# Mutating a minibinder against a cotton RNase H domain protein

The target was an RNase H type-1 domain-containing protein from Gossypium, the cotton genus, and the sequence used may be just one domain of it.

Target sequence: MVKELWRPPNYGIIKLNFDASFIQEKKLATTAVLARDYKREIVGVETYLFKDVVDAFVAEARACERALIFASMMCFRRLVVEGDSLSVIKNIKKKEEDKSILRPITHHIHQLDMFFDEVTYKFVPRAVNDATHVLALEGRRRRVCGDWVNGVPDSVRIVVMKDRLAWNQRV

Starting minibinder, 77 residues: SAREELKRQFRTAFNLAVAYARGVKSSEEAKQAAKRKLKEFWDQGPAPEAKDVLLPTLASDLHNYPKEYKEVVAYLQ

Structure prediction before any mutation:
Amino acid sequence: MVKELWRPPNYGIIKLNFDASFIQEKKLATTAVLARDYKREIVGVETYLFKDVVDAFVAEARACERALIFASMMCFRRLVVEGDSLSVIKNIKKKEEDKSILRPITHHIHQLDMFFDEVTYKFVPRAVNDATHVLALEGRRRRVCGDWVNGVPDSVRIVVMKDRLAWNQRV
Amino acid sequence: SAREELKRQFRTAFNLAVAYARGVKSSEEAKQAAKRKLKEFWDQGPAPEAKDVLLPTLASDLHNYPKEYKEVVAYLQ
Repeated sequence: MVKELWRPPNYGIIKLNFDASFIQEKKLATTAVLARDYKREIVGVETYLFKDVVDAFVAEARACERALIFASMMCFRRLVVEGDSLSVIKNIKKKEEDKSILRPITHHIHQLDMFFDEVTYKFVPRAVNDATHVLALEGRRRRVCGDWVNGVPDSVRIVVMKDRLAWNQRV
Repeated sequence: SAREELKRQFRTAFNLAVAYARGVKSSEEAKQAAKRKLKEFWDQGPAPEAKDVLLPTLASDLHNYPKEYKEVVAYLQ
């Protein structure tokens, strides 16, 4: 069985992985964005808490929106944007107007395209997105909204290291 | 060029929205200063695309601050 692995972007491209954790009974979503470059170095990390979120579907779309807002603030120009919800990725990639509950979010995501020279959206399995999922859980636990000034938690660094090792051993 | 001016206005609109949201989370003085700059930009008659990015950016950054979102939207109109 061939295992999917996190693949570094080409030179000049920033890869953004996004994910959200969602607590249904609290309607609390925590979004996570992990930006890495061609050297597999972490070049940006954001988490954000959203109250009164209706479901996990909306939470995941908010995470992608935060990824593009973060990329715009960091002045990144060429992006590969990865998430582990096929439904959300499909809705973002639609060329026609989104008719779903996601429409305000997907509309904003498409507006933000003005900042970038290139944006590619990809679905990845959850195992490929594990570093970002752990980041979302850490952001929720620590209640961090915004850029992680004091550095990335060890739990996230461990998964980022696993991604590096998987890439190194991909033969 | 017209395309480069649109990109500049779009960047300005985005930055002003982010600044208002930061001001809301910081102090009343910072909020009011950012709100005035937003109104100045709005009243200059920028391109529709630049105006249109303001509202969703504010809505996202102020998701947890609906009163302050409604306040600034009313103020711009």

The site spanned two helical stretches of the target, Arg62 to Met73 and His107 to Phe115, and a strand from Tyr48 to Lys51. The binder met it with helix 1, helix 3 and the loop after helix 3. All structures and binding effects here were computed, not measured.

In each round, a script mutated the template, meaning the best design so far. Mutations always refer to binder residues.

## Round 1: Asp61Leu

Asp61, on helix 3, formed a salt bridge with the target's Arg66 and a backbone hydrogen bond to its Tyr48. With leucine in place, the binder was predicted to underperform the template.

Leu61 kept the backbone bond and rested against the target's Ile69, but the salt bridge went, as did binder Lys25's hydrogen bond to Tyr48. Hydrophobic contact was apparently a poor trade for the charge pair.

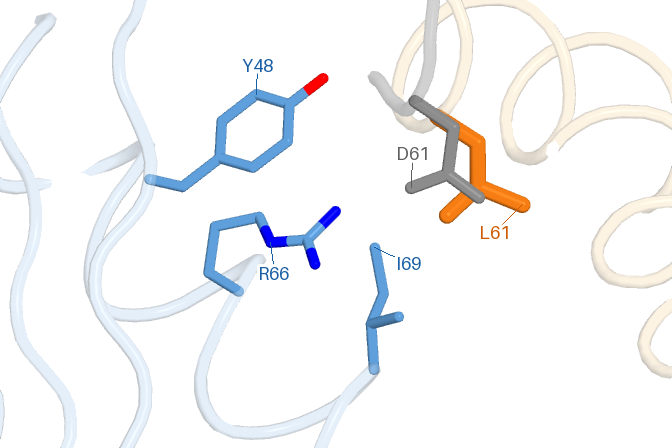
Asp61Leu with the target's Tyr48, Arg66 and Ile69; close-ups show old side chains in gray, new ones in orange and target residues in blue. Dashes in these pictures mark polar contacts in a single prediction; the text counts only contacts that most of the models share.

## Round 2: Pro56Asn/Ser60Ala/Pro66Lys

Pro56 lay against the target's His108, Ser60 hydrogen-bonded to its Glu65, and Pro66, on helix 4, had no steady contact. The variant's modelled hold was firmer, and it became the template.

Asn56 kept the His108 contact and added a hydrogen bond to the target's Gln111. Ala60 only grazed the surface, and Lys66 made no lasting contact. The new bond may have helped, though this round could not separate the three mutations.

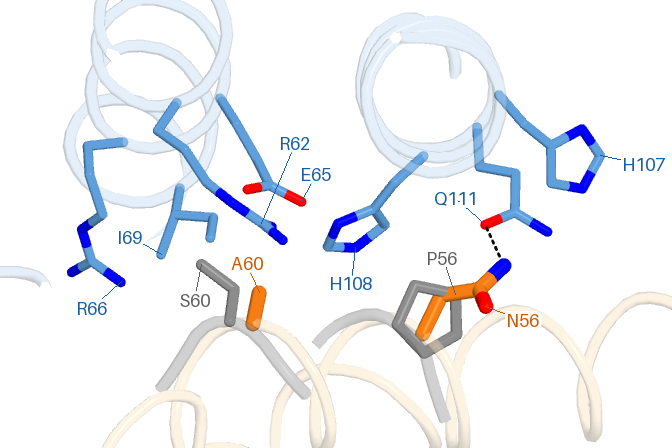
Ser60Ala and Pro56Asn near the target's Glu65, Ile69, His108 and Gln111.

## Round 3: Val53Phe

Val53, on helix 3, touched only the target's Gln111. Given phenylalanine, the model expected improved binding, and the mutation was carried forward.

The ring reached the target's His108, Gln111, Leu112 and Phe115, while binder Leu6 and Lys7 settled against Met114, and Phe10 against Gln111. It probably filled a partly hydrophobic space that valine was too small to cover.

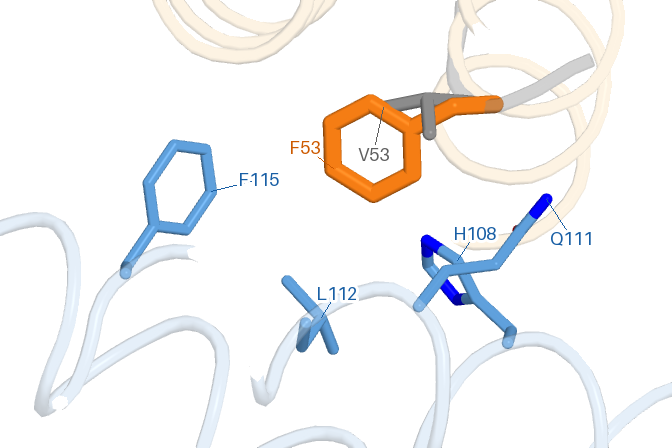
Val53Phe among the target's His108, Gln111, Leu112 and Phe115.

## Round 4: Asn56Ser

Asn56 leaned on the target's His108 and hydrogen-bonded to its Gln111. With serine there, the binder appeared in the model to fall far behind the template.

Ser56 still touched His108, but the bond vanished and the binder shifted, pulling Leu6 and Lys7 off the target's Met114. Serine was presumably too short to reach Gln111.

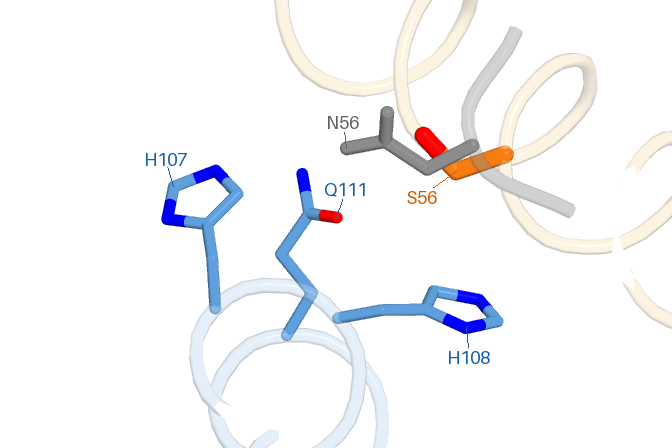
Asn56Ser beside the target's His107, His108 and Gln111.

## Round 5: Phe10Ile/Glu49Tyr/Thr57Val

Phe10 covered the target's Gln111, Met114 and Phe115, Glu49 brushed Gln111, and Thr57 hydrogen-bonded to His108. Against the template, the predicted hold was much looser.

Tyr49 gained contact with Gln111 and Met114, but Ile10 no longer reached Gln111, and Val57, lacking a hydroxyl, could not bond to His108. Either loss might have outweighed the gain.

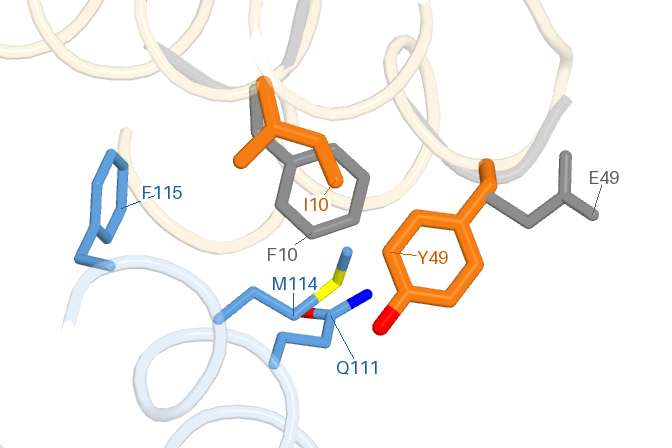
Phe10Ile and Glu49Tyr with the target's Gln111, Met114 and Phe115.

## Round 6: Asp52Tyr/Asn56Leu/Ala60Leu

In the template, Asp52 hydrogen-bonded to the target's His107 and Gln111, Asn56 also bonded to Gln111, and Ala60 skimmed the surface. The model expected sharply diminished binding from this trio.

Leu60 nestled among the target's Phe50, Glu65, Arg66, Ile69 and His108. Tyr52 and Leu56 lay against His107 and His108 respectively, without hydrogen bonds. The extra packing seemingly could not replace the polar network.

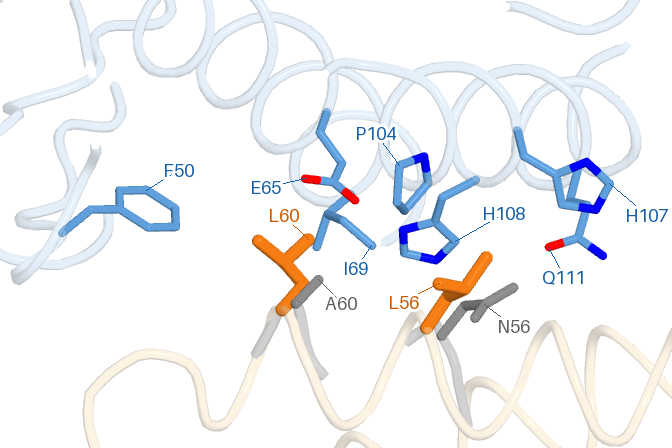
Ala60Leu and Asn56Leu near the target's Phe50, Glu65, Ile69, His108 and Gln111.

## Round 7: Lys67Glu

Lys67, on helix 4, had no steady partner on the target. With glutamate in place, the binder was predicted to roughly match the template, which was kept.

Glu67 found no partner either, which likely explains why reversing the charge mattered so little.

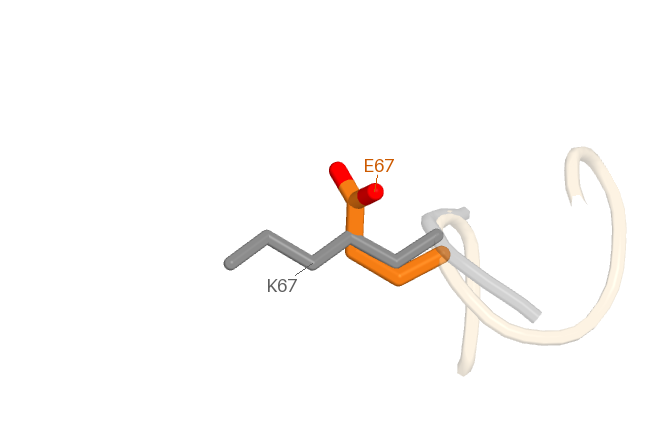
Lys67Glu, with no target residue near enough to draw.

## Round 8: Asn56Arg

Arginine replaced the asparagine that touched the target's His108 and bonded to its Gln111. The computed hold was far looser than the template's.

Arg56 lay along the target's His107 and His108 but made no bond to Gln111, and binder Phe10 and Phe14 each lost a contact. Since shorter serine had also missed that bond, asparagine's particular reach and geometry seemed to matter.

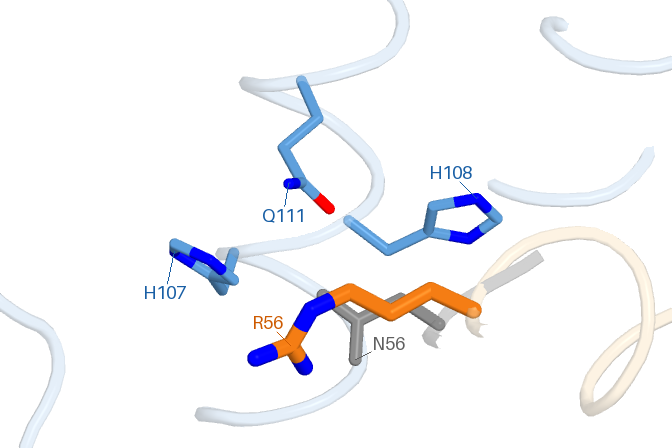
Asn56Arg with the target's His107, His108 and Gln111.

## Round 9: Asn64Pro

Asn64, in the loop, hydrogen-bonded to the target's backbone at Leu49 and Lys51 and rested on Lys51. Given proline, the model expected greatly reduced binding.

Pro64 made no steady contact, and the binder moved. Proline cannot donate hydrogen bonds and restricts the backbone, so it probably unfastened the loop from the target's strand.

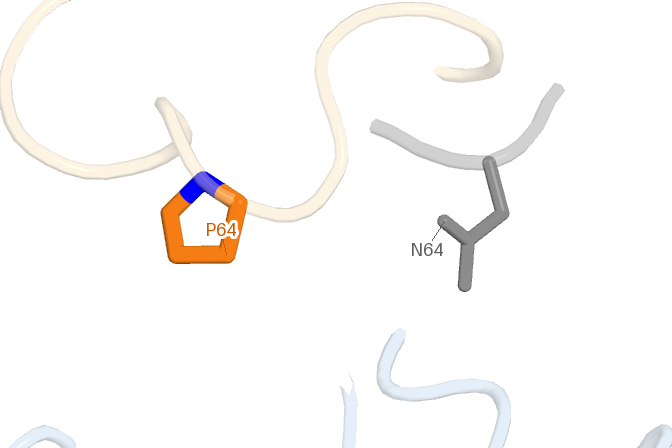
Asn64Pro, with the old binder laid onto the new pose and no target residue close enough to draw.

## Round 10: Asp52Tyr/Phe53Ile/His63Ile

Asp52 bonded to the target's His107 and Gln111, and Phe53 spanned His108, Gln111, Leu112 and Phe115. His63 sat on the target's Phe50 and bonded to its Lys51 backbone. The variant was predicted to trail the template badly.

Tyr52 hardly touched Gln111, Ile53 reached only Gln111, as valine had, and Ile63 kept only the Phe50 contact. The damage could have come from any of these.

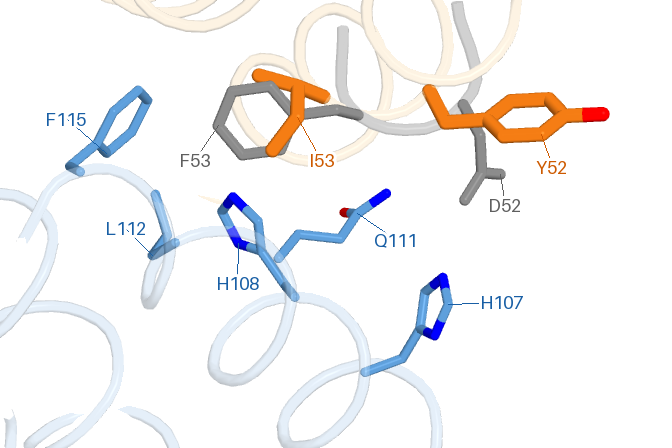
Phe53Ile and Asp52Tyr with the target's His107, His108, Gln111, Leu112 and Phe115.

## Round 11: Phe53Glu

Glutamate replaced the ring lying against the target's His108, Gln111, Leu112 and Phe115. The modelled hold was much weaker.

The model could not place this binder confidently, so no contacts could be read. Burying a charge beside leucine and phenylalanine would plausibly be costly.

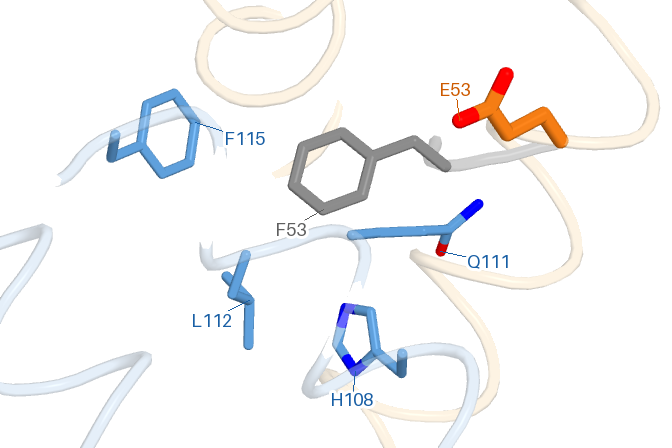
Phe53Glu laid onto the earlier design's pose, with the target's His108, Gln111, Leu112 and Phe115.

## Round 12: Asp61Glu

Asp61 paired with the target's Arg66 and bonded through its own backbone to Tyr48. Given glutamate, the model expected essentially unaltered binding, and the template stayed.

Glu61 lost the backbone bond but kept the salt bridge. Leucine had done the reverse and fared worse, suggesting that charge was what counted here.

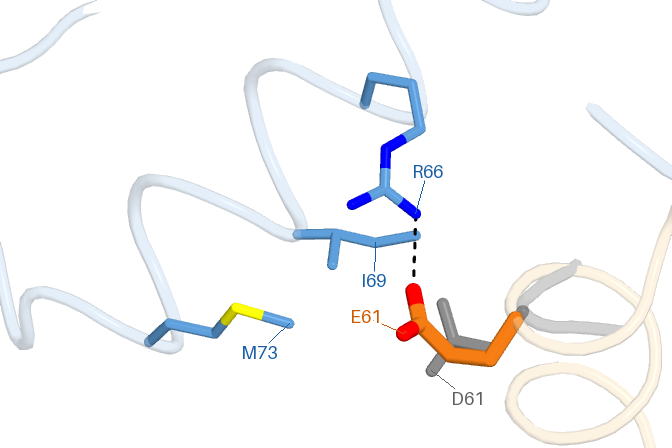
Asp61Glu near the target's Arg66, Ile69 and Met73.

## Round 13: Asn64Gln

Asn64 bridged the target's backbone at Leu49 and Lys51. With glutamine in place, the binder was predicted to underperform the template.

Gln64 bonded to and rested on Leu49 but let go of Lys51, and binder Lys25 lost its bond to the target's Tyr48. One extra methylene apparently spoiled the fit, though less than proline had.

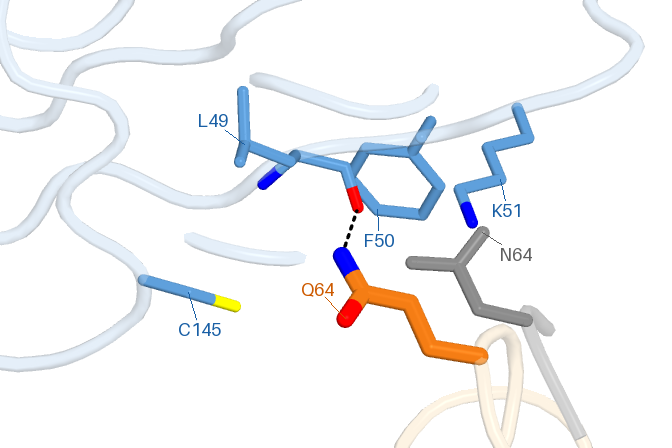
Asn64Gln beside the target's Leu49, Phe50 and Lys51.

## Round 14: Leu6Tyr/Phe53Arg/Ala60Thr

Leu6 lay on the target's Met114, Phe53 occupied the patch around Leu112 and Phe115, and Ala60 made only glancing contacts. The predicted hold was far looser than the template's.

Tyr6 scarcely met Met114. Arg53 kept Leu112 and Phe115 and bonded to the Gln111 backbone but lost His108, while Thr60 bonded to the target's Glu65 and His108. The new bonds perhaps could not offset poorer packing and a charge on a hydrophobic patch.

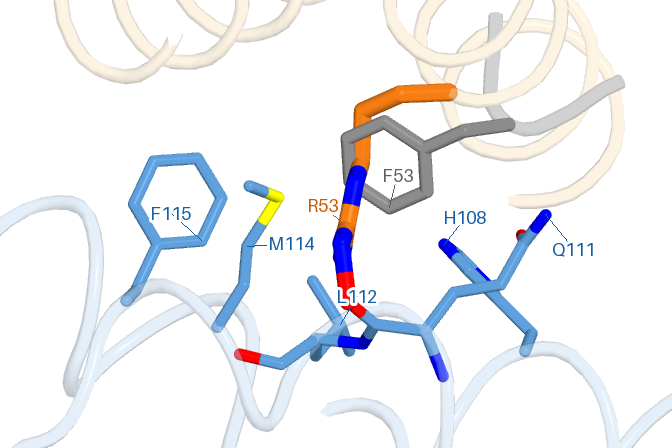
Phe53Arg with the target's His108, Gln111, Leu112, Met114 and Phe115.

## Round 15: Arg11Met/Phe14Tyr/Asp52Glu

Arg11 bonded to the target's Ser72 backbone and touched Phe115. Phe14 sat among the target's Ile69, Ser72, Met73, Leu112 and Phe115, and Asp52 bonded to His107 and Gln111. The model expected binding to drop steeply.

Glu52 kept both bonds, but Met11 retained only the Phe115 contact. Tyr14 bonded to Ser72 and the Ile69 backbone while losing Leu112. The helix 1 mutations were the likelier cause, though neither was tested alone.

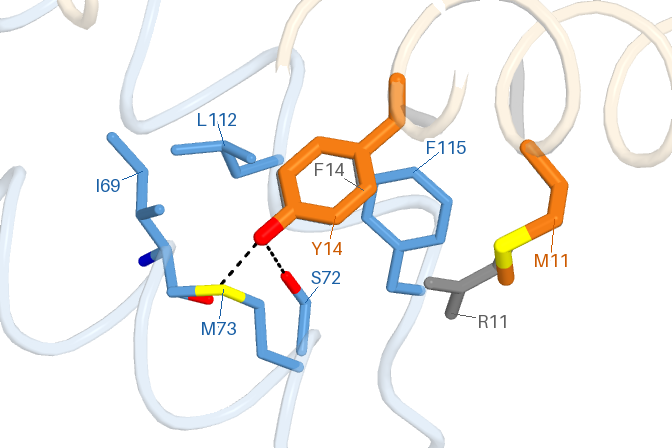
Phe14Tyr and Arg11Met with the target's Ile69, Ser72, Met73, Leu112 and Phe115.

## Round 16: Glu49Asn/Asn56Tyr/His63Glu

Glu49 grazed the target's Gln111, Asn56 bonded to it, and His63 held the target's strand at Phe50 and Lys51. The variant was predicted to fall well short of the template.

No reliable pose emerged, so contacts could not explain the result, although it fitted the earlier declines on replacing Asn56.

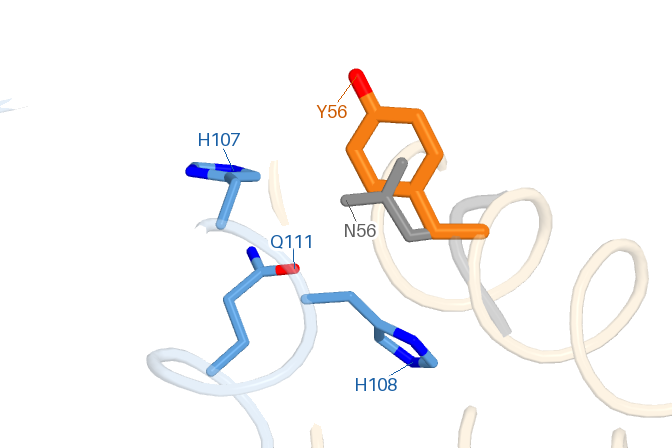
Asn56Tyr with the target's His107, His108 and Gln111.

## Round 17: Arg11Lys/Phe53Trp/Ala60Ser

Arg11 bonded to the target's Ser72 backbone, Phe53 stretched from His108 to Phe115, and Ala60 lightly touched Glu65 and its neighbors. The computed hold was much looser.

Ser60 regained its bond to Glu65, but Lys11 missed Ser72, Trp53 missed His108, and binder Leu6 and Lys7 left the target's Met114. The larger ring may have displaced helix 1, though its effect was not isolated.

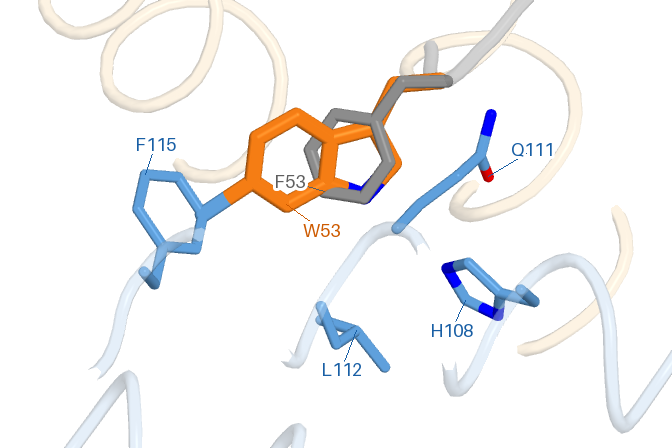
Phe53Trp among the target's His108, Gln111, Leu112 and Phe115.

## Round 18: Phe53His/Thr57Ile/His63Val

Phe53 and Thr57 both engaged the target's His108, by packing and a hydrogen bond respectively, while His63 held its Phe50 and Lys51. The model expected severely diminished binding.

The binder's placement was too uncertain to read contacts. A more polar ring at 53 and two side chains unable to hydrogen-bond could all have contributed.

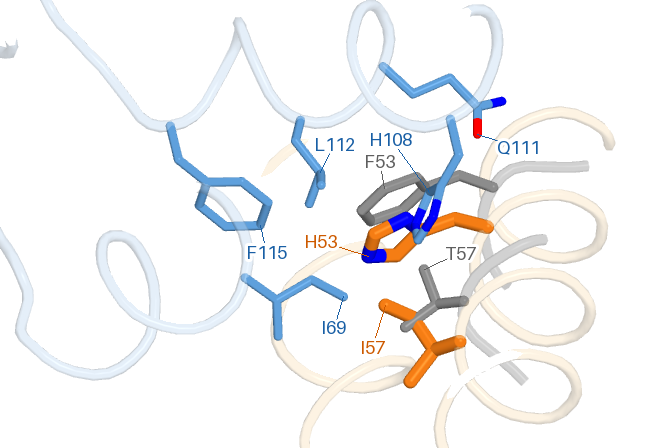
Phe53His and Thr57Ile near the target's Ile69, His108, Gln111, Leu112 and Phe115.

## The final design and what the target wants

The best design came from round 3 and carried Val53Phe/Pro56Asn/Ser60Ala/Pro66Lys. It was predicted to bind far better than the start, with a confidently modelled interface.

Final sequence: SAREELKRQFRTAFNLAVAYARGVKSSEEAKQAAKRKLKEFWDQGPAPEAKDFLLNTLAADLHNYKKEYKEVVAYLQ

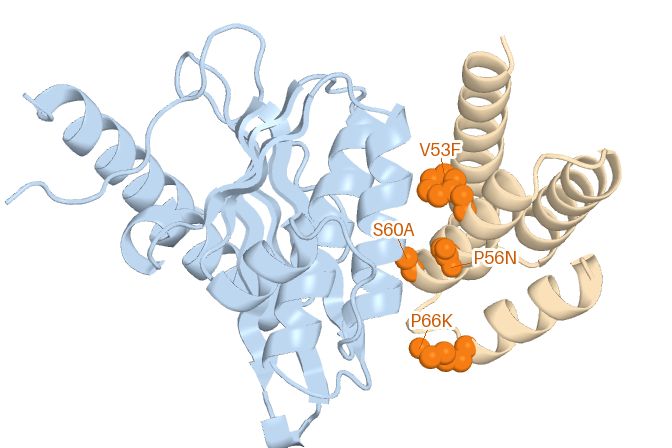
The final complex, with the target in pale blue, the binder in pale orange and side chains that differ from the start as orange spheres.

The predictions favored a hydrophobic center, with the binder's Phe10, Phe14 and Phe53 converging on the target's Phe115, and Leu6 and Lys7 against its Met114. The evidence was clearest at 53, where phenylalanine beat both valine and glutamate in single mutations.

Around that center, they favored closely fitted polar side chains on the binder: asparagine at 56 for the target's Gln111, asparagine at 64 for its strand backbone, and either acid at 61 for its Arg66. The binder's Arg11, Asp52, Thr57 and His63 also supplied hydrogen bonds, and a small alanine served at 60, but these positions were only changed in combination.

The predictions argued against putting a charge at 53, removing the charge at 61, resizing either asparagine, or trading hydrogen bonds for hydrophobic bulk.